A lone arginine sits in a loop of an otherwise acidic and hydrophobic site on our target, a HAD family phosphatase from a Verrucomicrobiales bacterium. The binder is a helical miniprotein of 73 residues. Nothing here is measured in a lab: every structure and every outcome is a computational prediction.

Target sequence: MIRVVAFDIGKVLLDFDYGILTRRMAPRTRLNEAALNQLLNQSPLLAEYESGRLDNEAFFAVVQEETDFAGELPEFASLFEDIFTPIDKTIALHARIEAAGIATWTFSNTNAMAVAHISRTYDFWPRFTGHLLSHEAGALKPAPEIYQALEDATGQEGAEIAYLDDRPENIAAARQRHWHAIQFDTPEQAQSDLIPLLSL

Starting binder: RKKMSSEDKEILIRIFLVYLRLYLRRHGLDFDHFHHHFFHHPHHNDTLRYYRNFLFKHFSSEEIRELFRRLRV

In silico complex, binder last:
């Protein structure tokens, strides 16, 4: 019996576009959009921040050193965090599951700036039973440690957990723990795969 | 298991050096006292311990001393 439904945030509840960030950031730096994307998305820098090794000030200090960003941390944070678009059908699916009395958790590789923005911007955030977030857990999906942390936090394991994530590597890791992991493609497909498991 | 590229190692070193300068400033530490302590004593800060372990895993003591010399300049 499923006792917990875990949701990835990115590409499941909220779409996002780092192009918004790099386009807005480039005029304030010595780097073009491609170089900013390489630094921020395709190097170890984001992983160091999302694992919680770098707090906001340390992450910004590295960004500013590498790019000569013109501005201070609050201005940078406003650019960095405002890249999301809600996926309304998945948010509605979550609301249906929550209304049925089933525990729901976010389970996400994310960071403190994004979470601060999301939690104040979107009404779905406080409706979750709990949040398991990489920067607080000190580990990233698909590392086994963060899956164990979710099991410990919920008191559930294996077939008691259903899980939506768009990344195949994250799904594969969940399946090794015998979770009911559903690779997210569309909200309709995810609902079709998930709702029968919940007897809804 | 992904092997870390030389480019990834370089960015991690630059991240560490920025973090270290910030840490020294936050705690009012001079570099010479920290340099001696870094090589001879376990660190209580989890992030510094992580980067120390990374450096010793991937670099010789001589290479690490050269990196710290650049920080002093």
């Amino acid at each position: 019996m499923i006792r917990v439904v875990a949701f990835d945030i990115g590409k499941v509840l909220l779409d996002f576009d780092y192009g918004i960030l790099t386009r807005r950031m480039a005029p304030r730096t010595r780097l073009n959009e491609a170089a900013l994307n390489q630094l921020l998305n395709q190097s170890p820098l984001l992983a160091e921040y999302e694992s919680g090794r770098l707090d906001n000030e340390a992450f910004f200090a590295v960004v500013q050193e590498e790019t000569d960003f013109a501005g201070e941390l609050p201005e940078f944070a406003s650019l960095f965090e405002d890249i999301f678009t809600p996926i309304d059908k998945t948010i509605a699916l979550h609301a249906r599951i929550e209304a049925a009395g089933i525990a729901t958790w976010t389970f996400s590789n994310t960071n403190a700036m994004a979470v601060a923005h999301i939690s104040r911007t979107y009404d779905f955030w406080p409706r979750f039973t709990g949040h398991l977030l990489s920067h607080e857990a000190g580990a990233l999906k698909p590392a086994p440690e963060i899956y164990q942390a979710l099991e410990d936090a919920t008191g559930q394991e294996g077939a008691e957990i259903a899980y939506l994530d768009d990344r195949p590597e994250n799904i594969a890791a969940a399946r090794q723990r015998h979770w009911h992991a559903i690779q997210f493609d569309t909200p309709e497909q995810a609902q079709s795969d998930l709702i029968p498991l919940l007897s809804l | 298991r992904k092997k870390m590229s030389s480019e990834d190692k370089e960015i991690l070193i630059r991240i560490f050096l920025v973090y270290l300068r910030l840490y020294l400033r936050r705690h009012g530490l001079d570099f010479d006292h920290f340099h001696h302590h870094f090589f001879h004593h376990p660190h209580h800060n989890d992030t510094l311990r992580y980067y120390r372990n990374f450096l010793f895993k991937h670099f010789s003591s001589e290479e690490i001393r050269e990196l710290f010399r650049r920080l002093r300049v």

That arginine is the target's R53, and it meets T47 and Y50 from the binder's third helix, while nearby Y51 hydrogen-bonds to the target's E48. The binder's first helix lays I11, L12, I15, V18, Y19 and L22 across a patch built around the target's P44, L45, L54, A58, A61 and V62. Along the rim, binder arginines 14, 21 and 26 pair with the target's E66, E65, D55 and E57.

Each mutant is made from, and compared with, the best design so far, which we call the incumbent. Substitutions are always in the binder.

## Mutant 1: Y19K

The Y19K mutant shows reduced predicted binding. In the first helix, tyrosine 19 rests against the target's L54. Lysine keeps that contact and adds a hydrogen bond to the backbone of the target's R53. Several neighboring contacts appear too, though the binder's V18 loses the target's E65. Notice that extra contacts need not mean a better design: a broad ring probably covers leucine better than a thin, charged chain does.

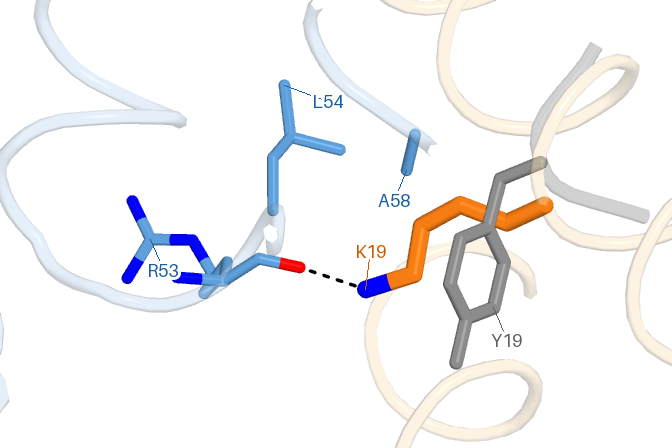
Y19K beside the target's R53, L54 and A58, with the old side chain in gray, the new one in orange and target residues in blue. In every panel, a dashed line is a polar contact in that particular model; the description keeps to bonds found in a majority of the models.

## Mutant 2: R21H

Carrying R21H, the binder is predicted to be much weaker than the incumbent. Arginine 21, on the first helix, forms a salt bridge with the target's E65. Histidine is shorter and mostly neutral, so it is unlikely to do the same. The mutant cannot be placed reliably on the target, however, so we cannot tell whether the lost charge, the new ring or something else is responsible.

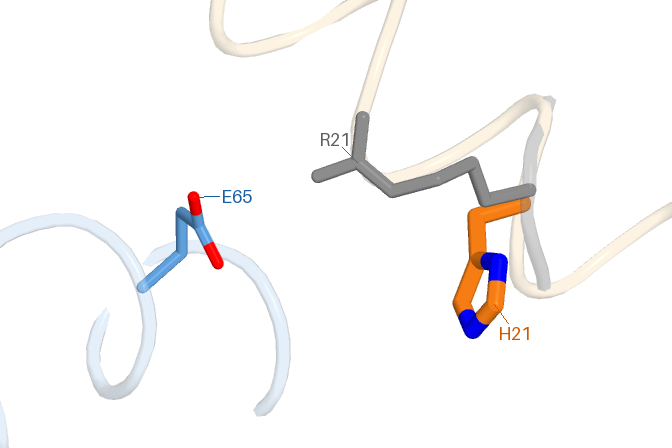
R21H near the target's E65, with the mutant laid onto the earlier pose.

## Mutant 3: R26Y

R26Y against the incumbent: a large advantage to the incumbent in predicted binding. Arginine 26, late in the first helix, bridges two target carboxylates, D55 and E57. The tyrosine mutant has no dependable bound structure. A neutral ring presumably cannot satisfy a pair of negative charges as arginine does.

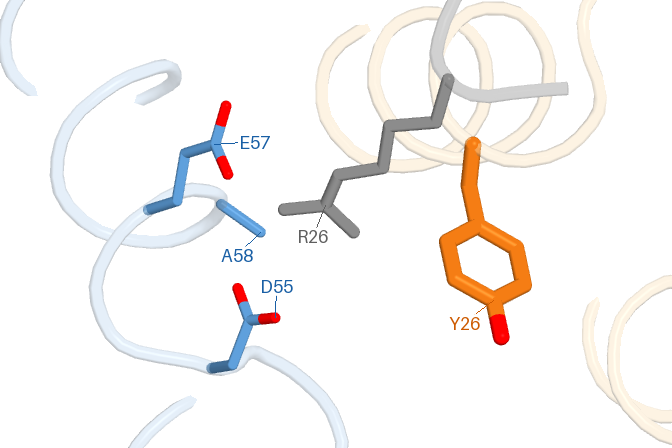
R26Y laid onto the earlier pose, near the target's D55, E57 and A58.

## Mutant 4: L67I

Consider L67I. It helps predicted binding, and this mutant becomes the incumbent. Position 67 lies in the fourth helix, and neither leucine nor isoleucine keeps steady contact with the target. The one gain is elsewhere, where the binder's Y19 now also touches the target's A58. A subtle shift in helix packing is possible, but the contacts do not establish a cause.

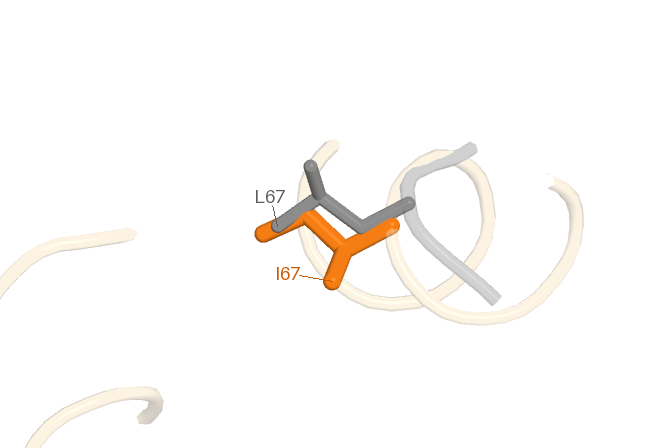
L67I, with no target residue close enough to be drawn.

## Mutant 5: V18L, R21K, Y51F

The mutant with V18L, R21K and Y51F shows sharply reduced predicted binding. In the incumbent, valine 18 fits against the target's A61, V62 and E65, arginine 21 pairs with E65, and tyrosine 51 hydrogen-bonds to E48. The substitutions add bulk, shorten a positive side chain and remove a hydroxyl, respectively. No trustworthy complex emerges, and this mutant alone cannot apportion the blame.

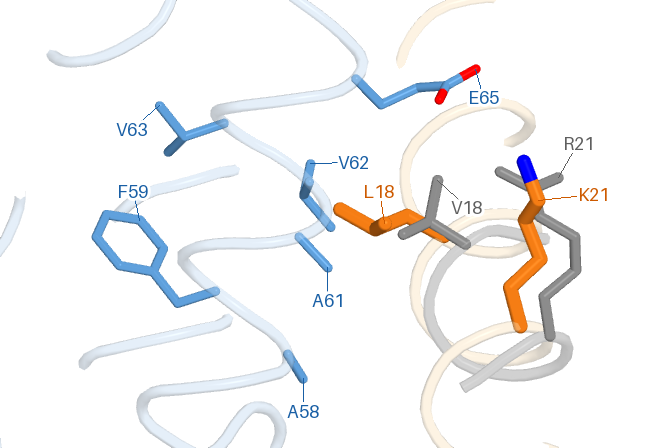
V18L and R21K laid onto the earlier pose, near target residues including A61, V62 and E65.

## Mutant 6: Y19R, R21K, L22A

With Y19R, R21K and L22A, the binder is expected to be far weaker than the incumbent. Its placement becomes uncertain. Previously, tyrosine 19 covered the target's L54 and A58, leucine 22 lay against E57 and A58, and arginine 21 reached E65. Charging one packing residue while shrinking another could strip away hydrophobic cover, though the three effects are not separable.

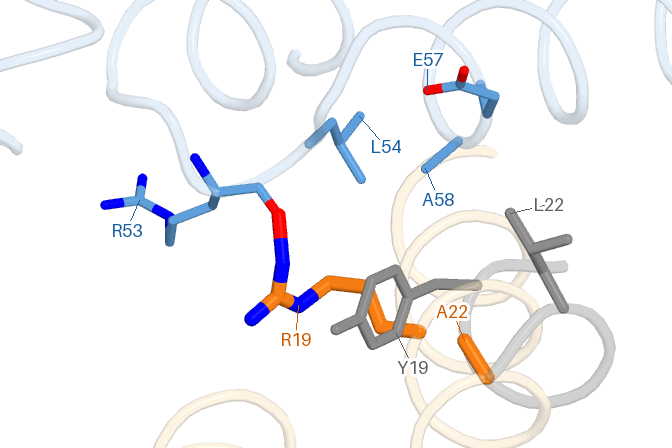
Y19R and L22A with the target's R53, L54, E57 and A58.

## Mutant 7: D8E, L22D, Y50E

D8E, L22D and Y50E against the incumbent: predicted binding strongly favors the incumbent. The original side chains touch the target's P44 (from position 8), E57 and A58 (from 22), and R53 (from 50). The mutant finds no convincing pose. It brings two more negative charges to an acidic site, one beside the target's E57, so repulsion is a plausible but untested explanation.

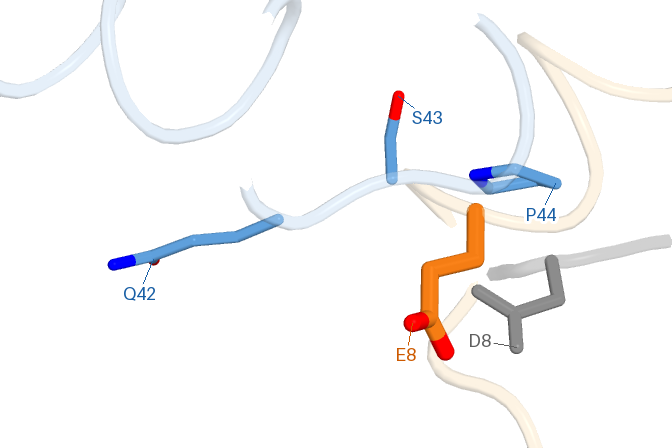
D8E near the target's Q42, S43 and P44.

## Mutant 8: Y19K

Now take Y19K on the L67I background. It badly hurts predicted binding. Lysine again touches the target's L54 and hydrogen-bonds to the R53 backbone, but it lacks tyrosine's contact with A58. Meanwhile the binder's T47 loses both its packing against R53 and its own bond to that backbone. The lysine may be displacing an existing partner, so its new bond is no net gain.

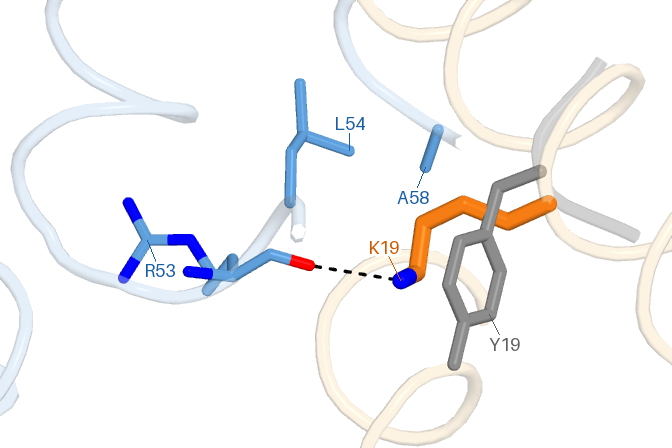
Y19K with the target's R53, L54 and A58.

## Mutant 9: Y50F

The Y50F mutant shows greatly reduced predicted binding. Both rings lie against the target's R53 from the third helix, and the only contact lost is the packing of the binder's T47 on that same arginine. The hydroxyl may help seat this corner of the interface, but so small a change in contacts hardly explains so large a drop.

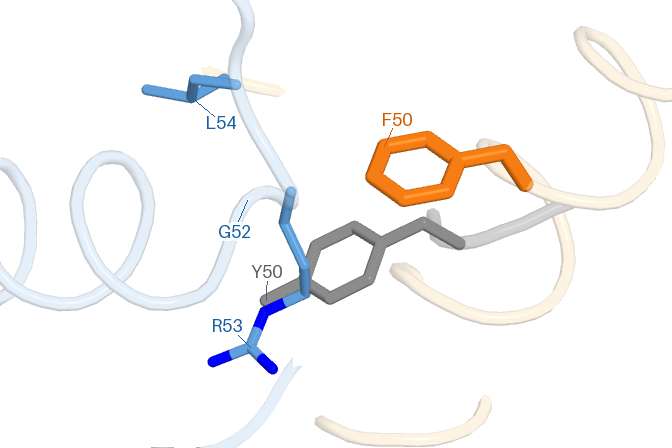
Y50F near the target's G52, R53 and L54, with the old binder laid onto the new pose.

## Mutant 10: L22N, R26E, T47R

Carrying L22N, R26E and T47R, the binder is computed to be much weaker than the incumbent. No reliable pose remains to inspect, but each substitution is chemically suspect. Asparagine replaces the leucine lying on the target's E57 and A58. Glutamate reverses the charge that paired with the target's D55 and E57. Arginine replaces the threonine bonded to the target's R53, putting two positive side chains together. Any of these could contribute.

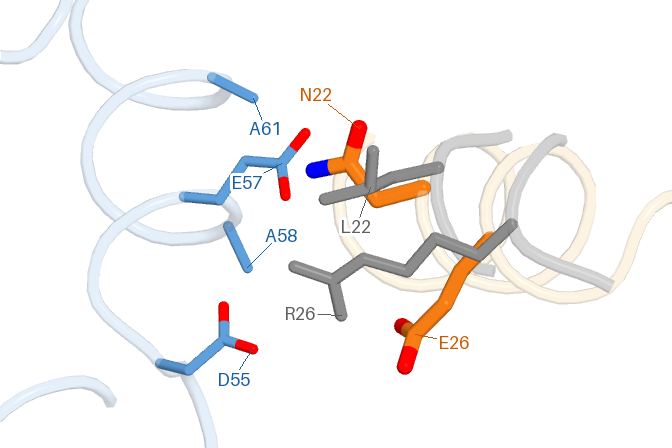
L22N and R26E laid onto the earlier pose, near the target's D55, E57, A58 and A61.

## Mutant 11: Y51K

Y51K against the incumbent: the incumbent leads by a wide margin in predicted binding. Tyrosine 51 hydrogen-bonds to the target's E48. On paper, lysine could pair with that glutamate, yet the mutant does not dock convincingly. Opposite charge is evidently not enough, perhaps because a flexible chain cannot reproduce the fixed geometry of a hydroxyl on a ring.

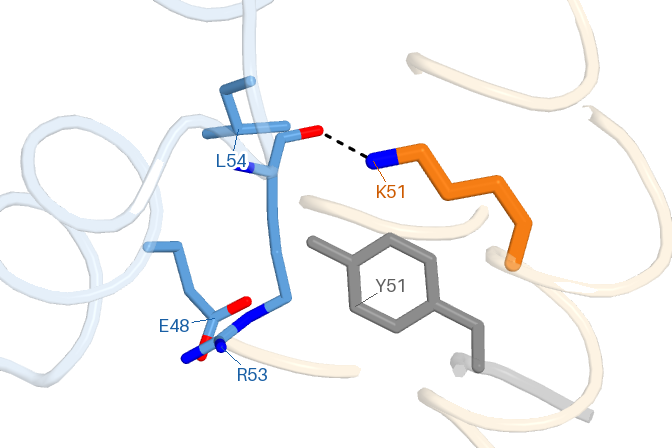
Y51K with the target's E48, R53 and L54.

## Mutant 12: R26I

Next comes R26I. It severely hurts predicted binding. Isoleucine offers neither charge nor hydrogen bonds to the target's D55 and E57, and the bound arrangement becomes uncertain. Two quite different neutral side chains have now fared badly here, which suggests that arginine's double salt bridge is an anchor.

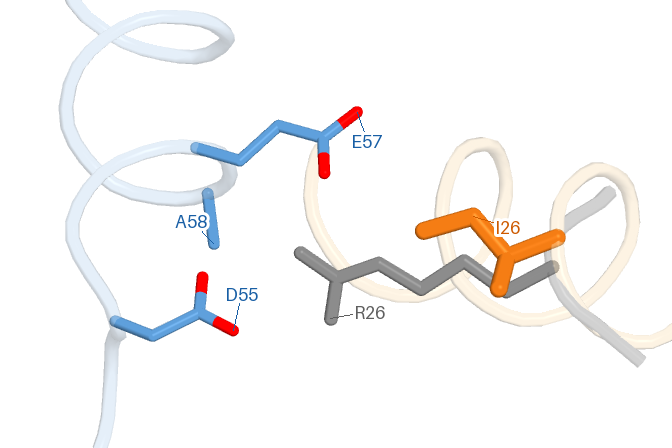
R26I laid onto the earlier pose, beside the target's D55, E57 and A58.

## Mutant 13: L22Q

The L22Q mutant shows weaker predicted binding. Where leucine sits against the target's E57 and A58, glutamine only grazes those residues and A61. The binder's Y19 also loses the target's A58, and its R21 loses the bridge to E65. A polar amide seems a poor neighbor for this alanine-lined surface and may unsettle the contacts around it.

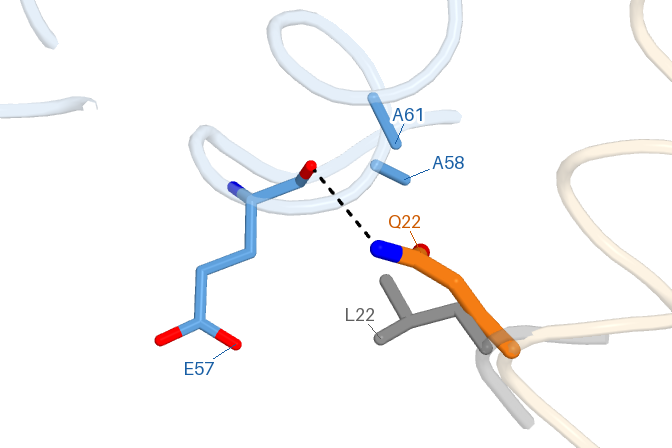
L22Q near the target's E57, A58 and A61.

## Mutant 14: Y51F

With Y51F alone, the binder is predicted to be far weaker than the incumbent. Phenylalanine keeps the ring but lacks the hydroxyl that bonds to the target's E48, and no credible pose survives. Together with Y51K, this suggests that the position needs both ring and hydroxyl. It could also account for mutant 5, leaving the other two substitutions there unjudged.

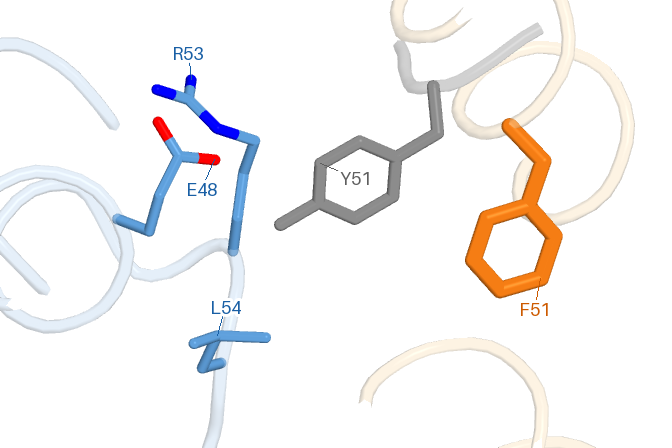
Y51F laid onto the earlier pose, near the target's E48, R53 and L54.

## Mutant 15: R21K, L22V, H35K

R21K, L22V and H35K against the incumbent: advantage to the mutant in predicted binding, so it becomes the incumbent with all three substitutions. Lysine 21 gives up the salt bridge to the target's E65. Valine 22 only brushes the target's E57 and A61, where leucine packed against E57 and A58. Position 35, in the second helix, has no steady target contact before or after.

These contacts do not explain the gain. Extra positive charge may suit an acidic target, but no single substitution can take the credit. We do learn that the bridge from position 21 is dispensable in this combination, so its loss may not be the whole story behind R21H.

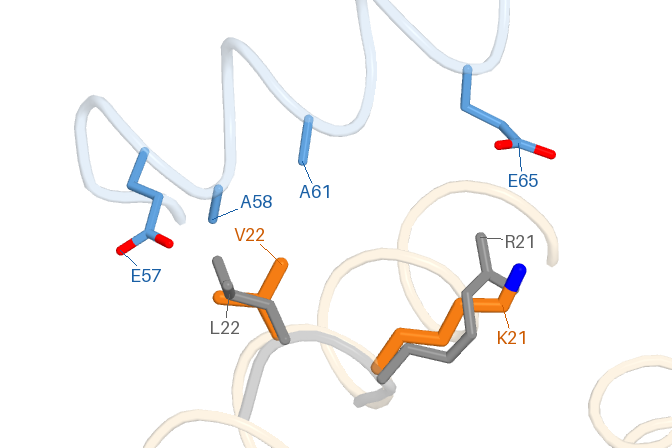
L22V and R21K near the target's E57, A58, A61 and E65.

## Mutant 16: Y19K

Let's look at Y19K in this new background. It hurts predicted binding greatly. As before, lysine touches the target's L54 and bonds to the R53 backbone while giving up A58. Despite some gains along the first helix, two salt bridges disappear: binder R25 with target E57, and binder R26 with target D55. The tyrosine probably helps hold this end of the helix in position.

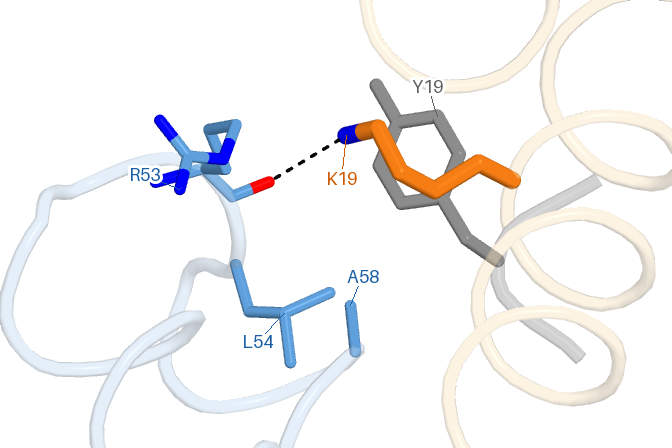
Y19K alongside the target's R53, L54 and A58.

## Mutant 17: M4Y

The M4Y mutant shows essentially unchanged predicted binding, and the incumbent stays. Position 4 lies in the loop before the first helix. Neither methionine nor tyrosine holds a steady contact with the target here, which fits the lack of effect.

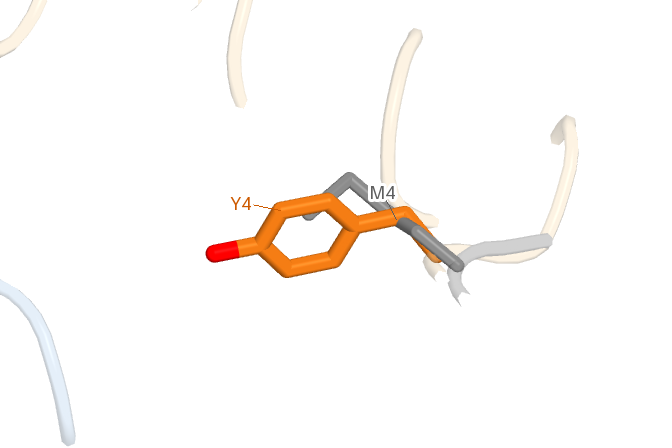
M4Y, with no target residue near enough to be shown.

## Mutant 18: M4Y, I11L, Y19K

Carrying M4Y, I11L and Y19K, the binder is expected to be weaker than the incumbent. Tyrosine 4 now reaches the target's P44, while leucine 11 leaves that proline for L39 and E66. Lysine 19 again trades the target's A58 for a bond to the R53 backbone, and the binder's T47 lets go of R53. The binder's E63 also comes close to the target's E48, a like charge. Y19K is the natural suspect given its history, but I11L is never tested alone.

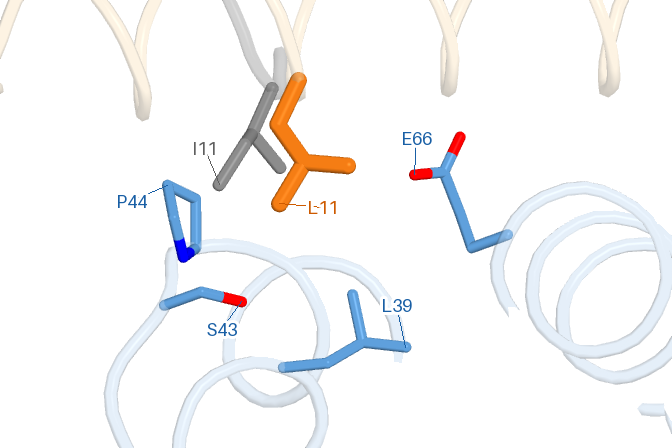
I11L with the target's L39, S43, P44 and E66.

## What the target wants

The best design overall is mutant 15, which carries R21K, L22V, H35K and L67I. It is predicted to bind better than the starting design, with a confidently modelled interface.

Final binder: RKKMSSEDKEILIRIFLVYLKVYLRRHGLDFDHFKHHFFHHPHHNDTLRYYRNFLFKHFSSEEIREIFRRLRV

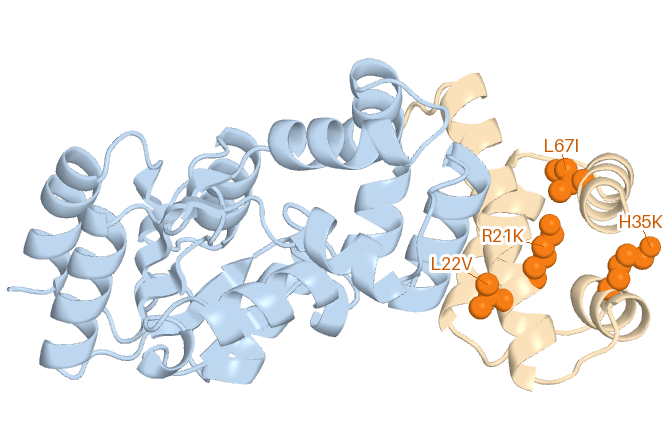
The final complex, with the target in pale blue, the binder in pale orange and side chains that differ from the start as orange spheres.

The predictions favor a nonpolar stripe on the binder's first helix, with I11, L12, I15, V18 and Y19 covering the target's patch from P44 to V62. The evidence is strongest for tyrosine at 19, which beats lysine in every background tried, while the rest of the stripe is inferred mainly from contacts. At 22, leucine or valine appears acceptable, and every mutant with a polar or acidic residue there fares worse.

Along the acidic rim, the predictions favor positive charge, above all the binder's R26 facing the target's D55 and E57. Binder R25 and R14 add bridges to the target's E57 and E66. Position 21 accommodates lysine in the final combination, but histidine does poorly.

On the third helix, the favored arrangement keeps T47 and Y50 against the target's R53 and Y51 bonded to its E48. The changes to avoid are removing either tyrosine hydroxyl, neutralizing position 26, and trading a well-seated ring for lysine, even where a new polar bond looks available.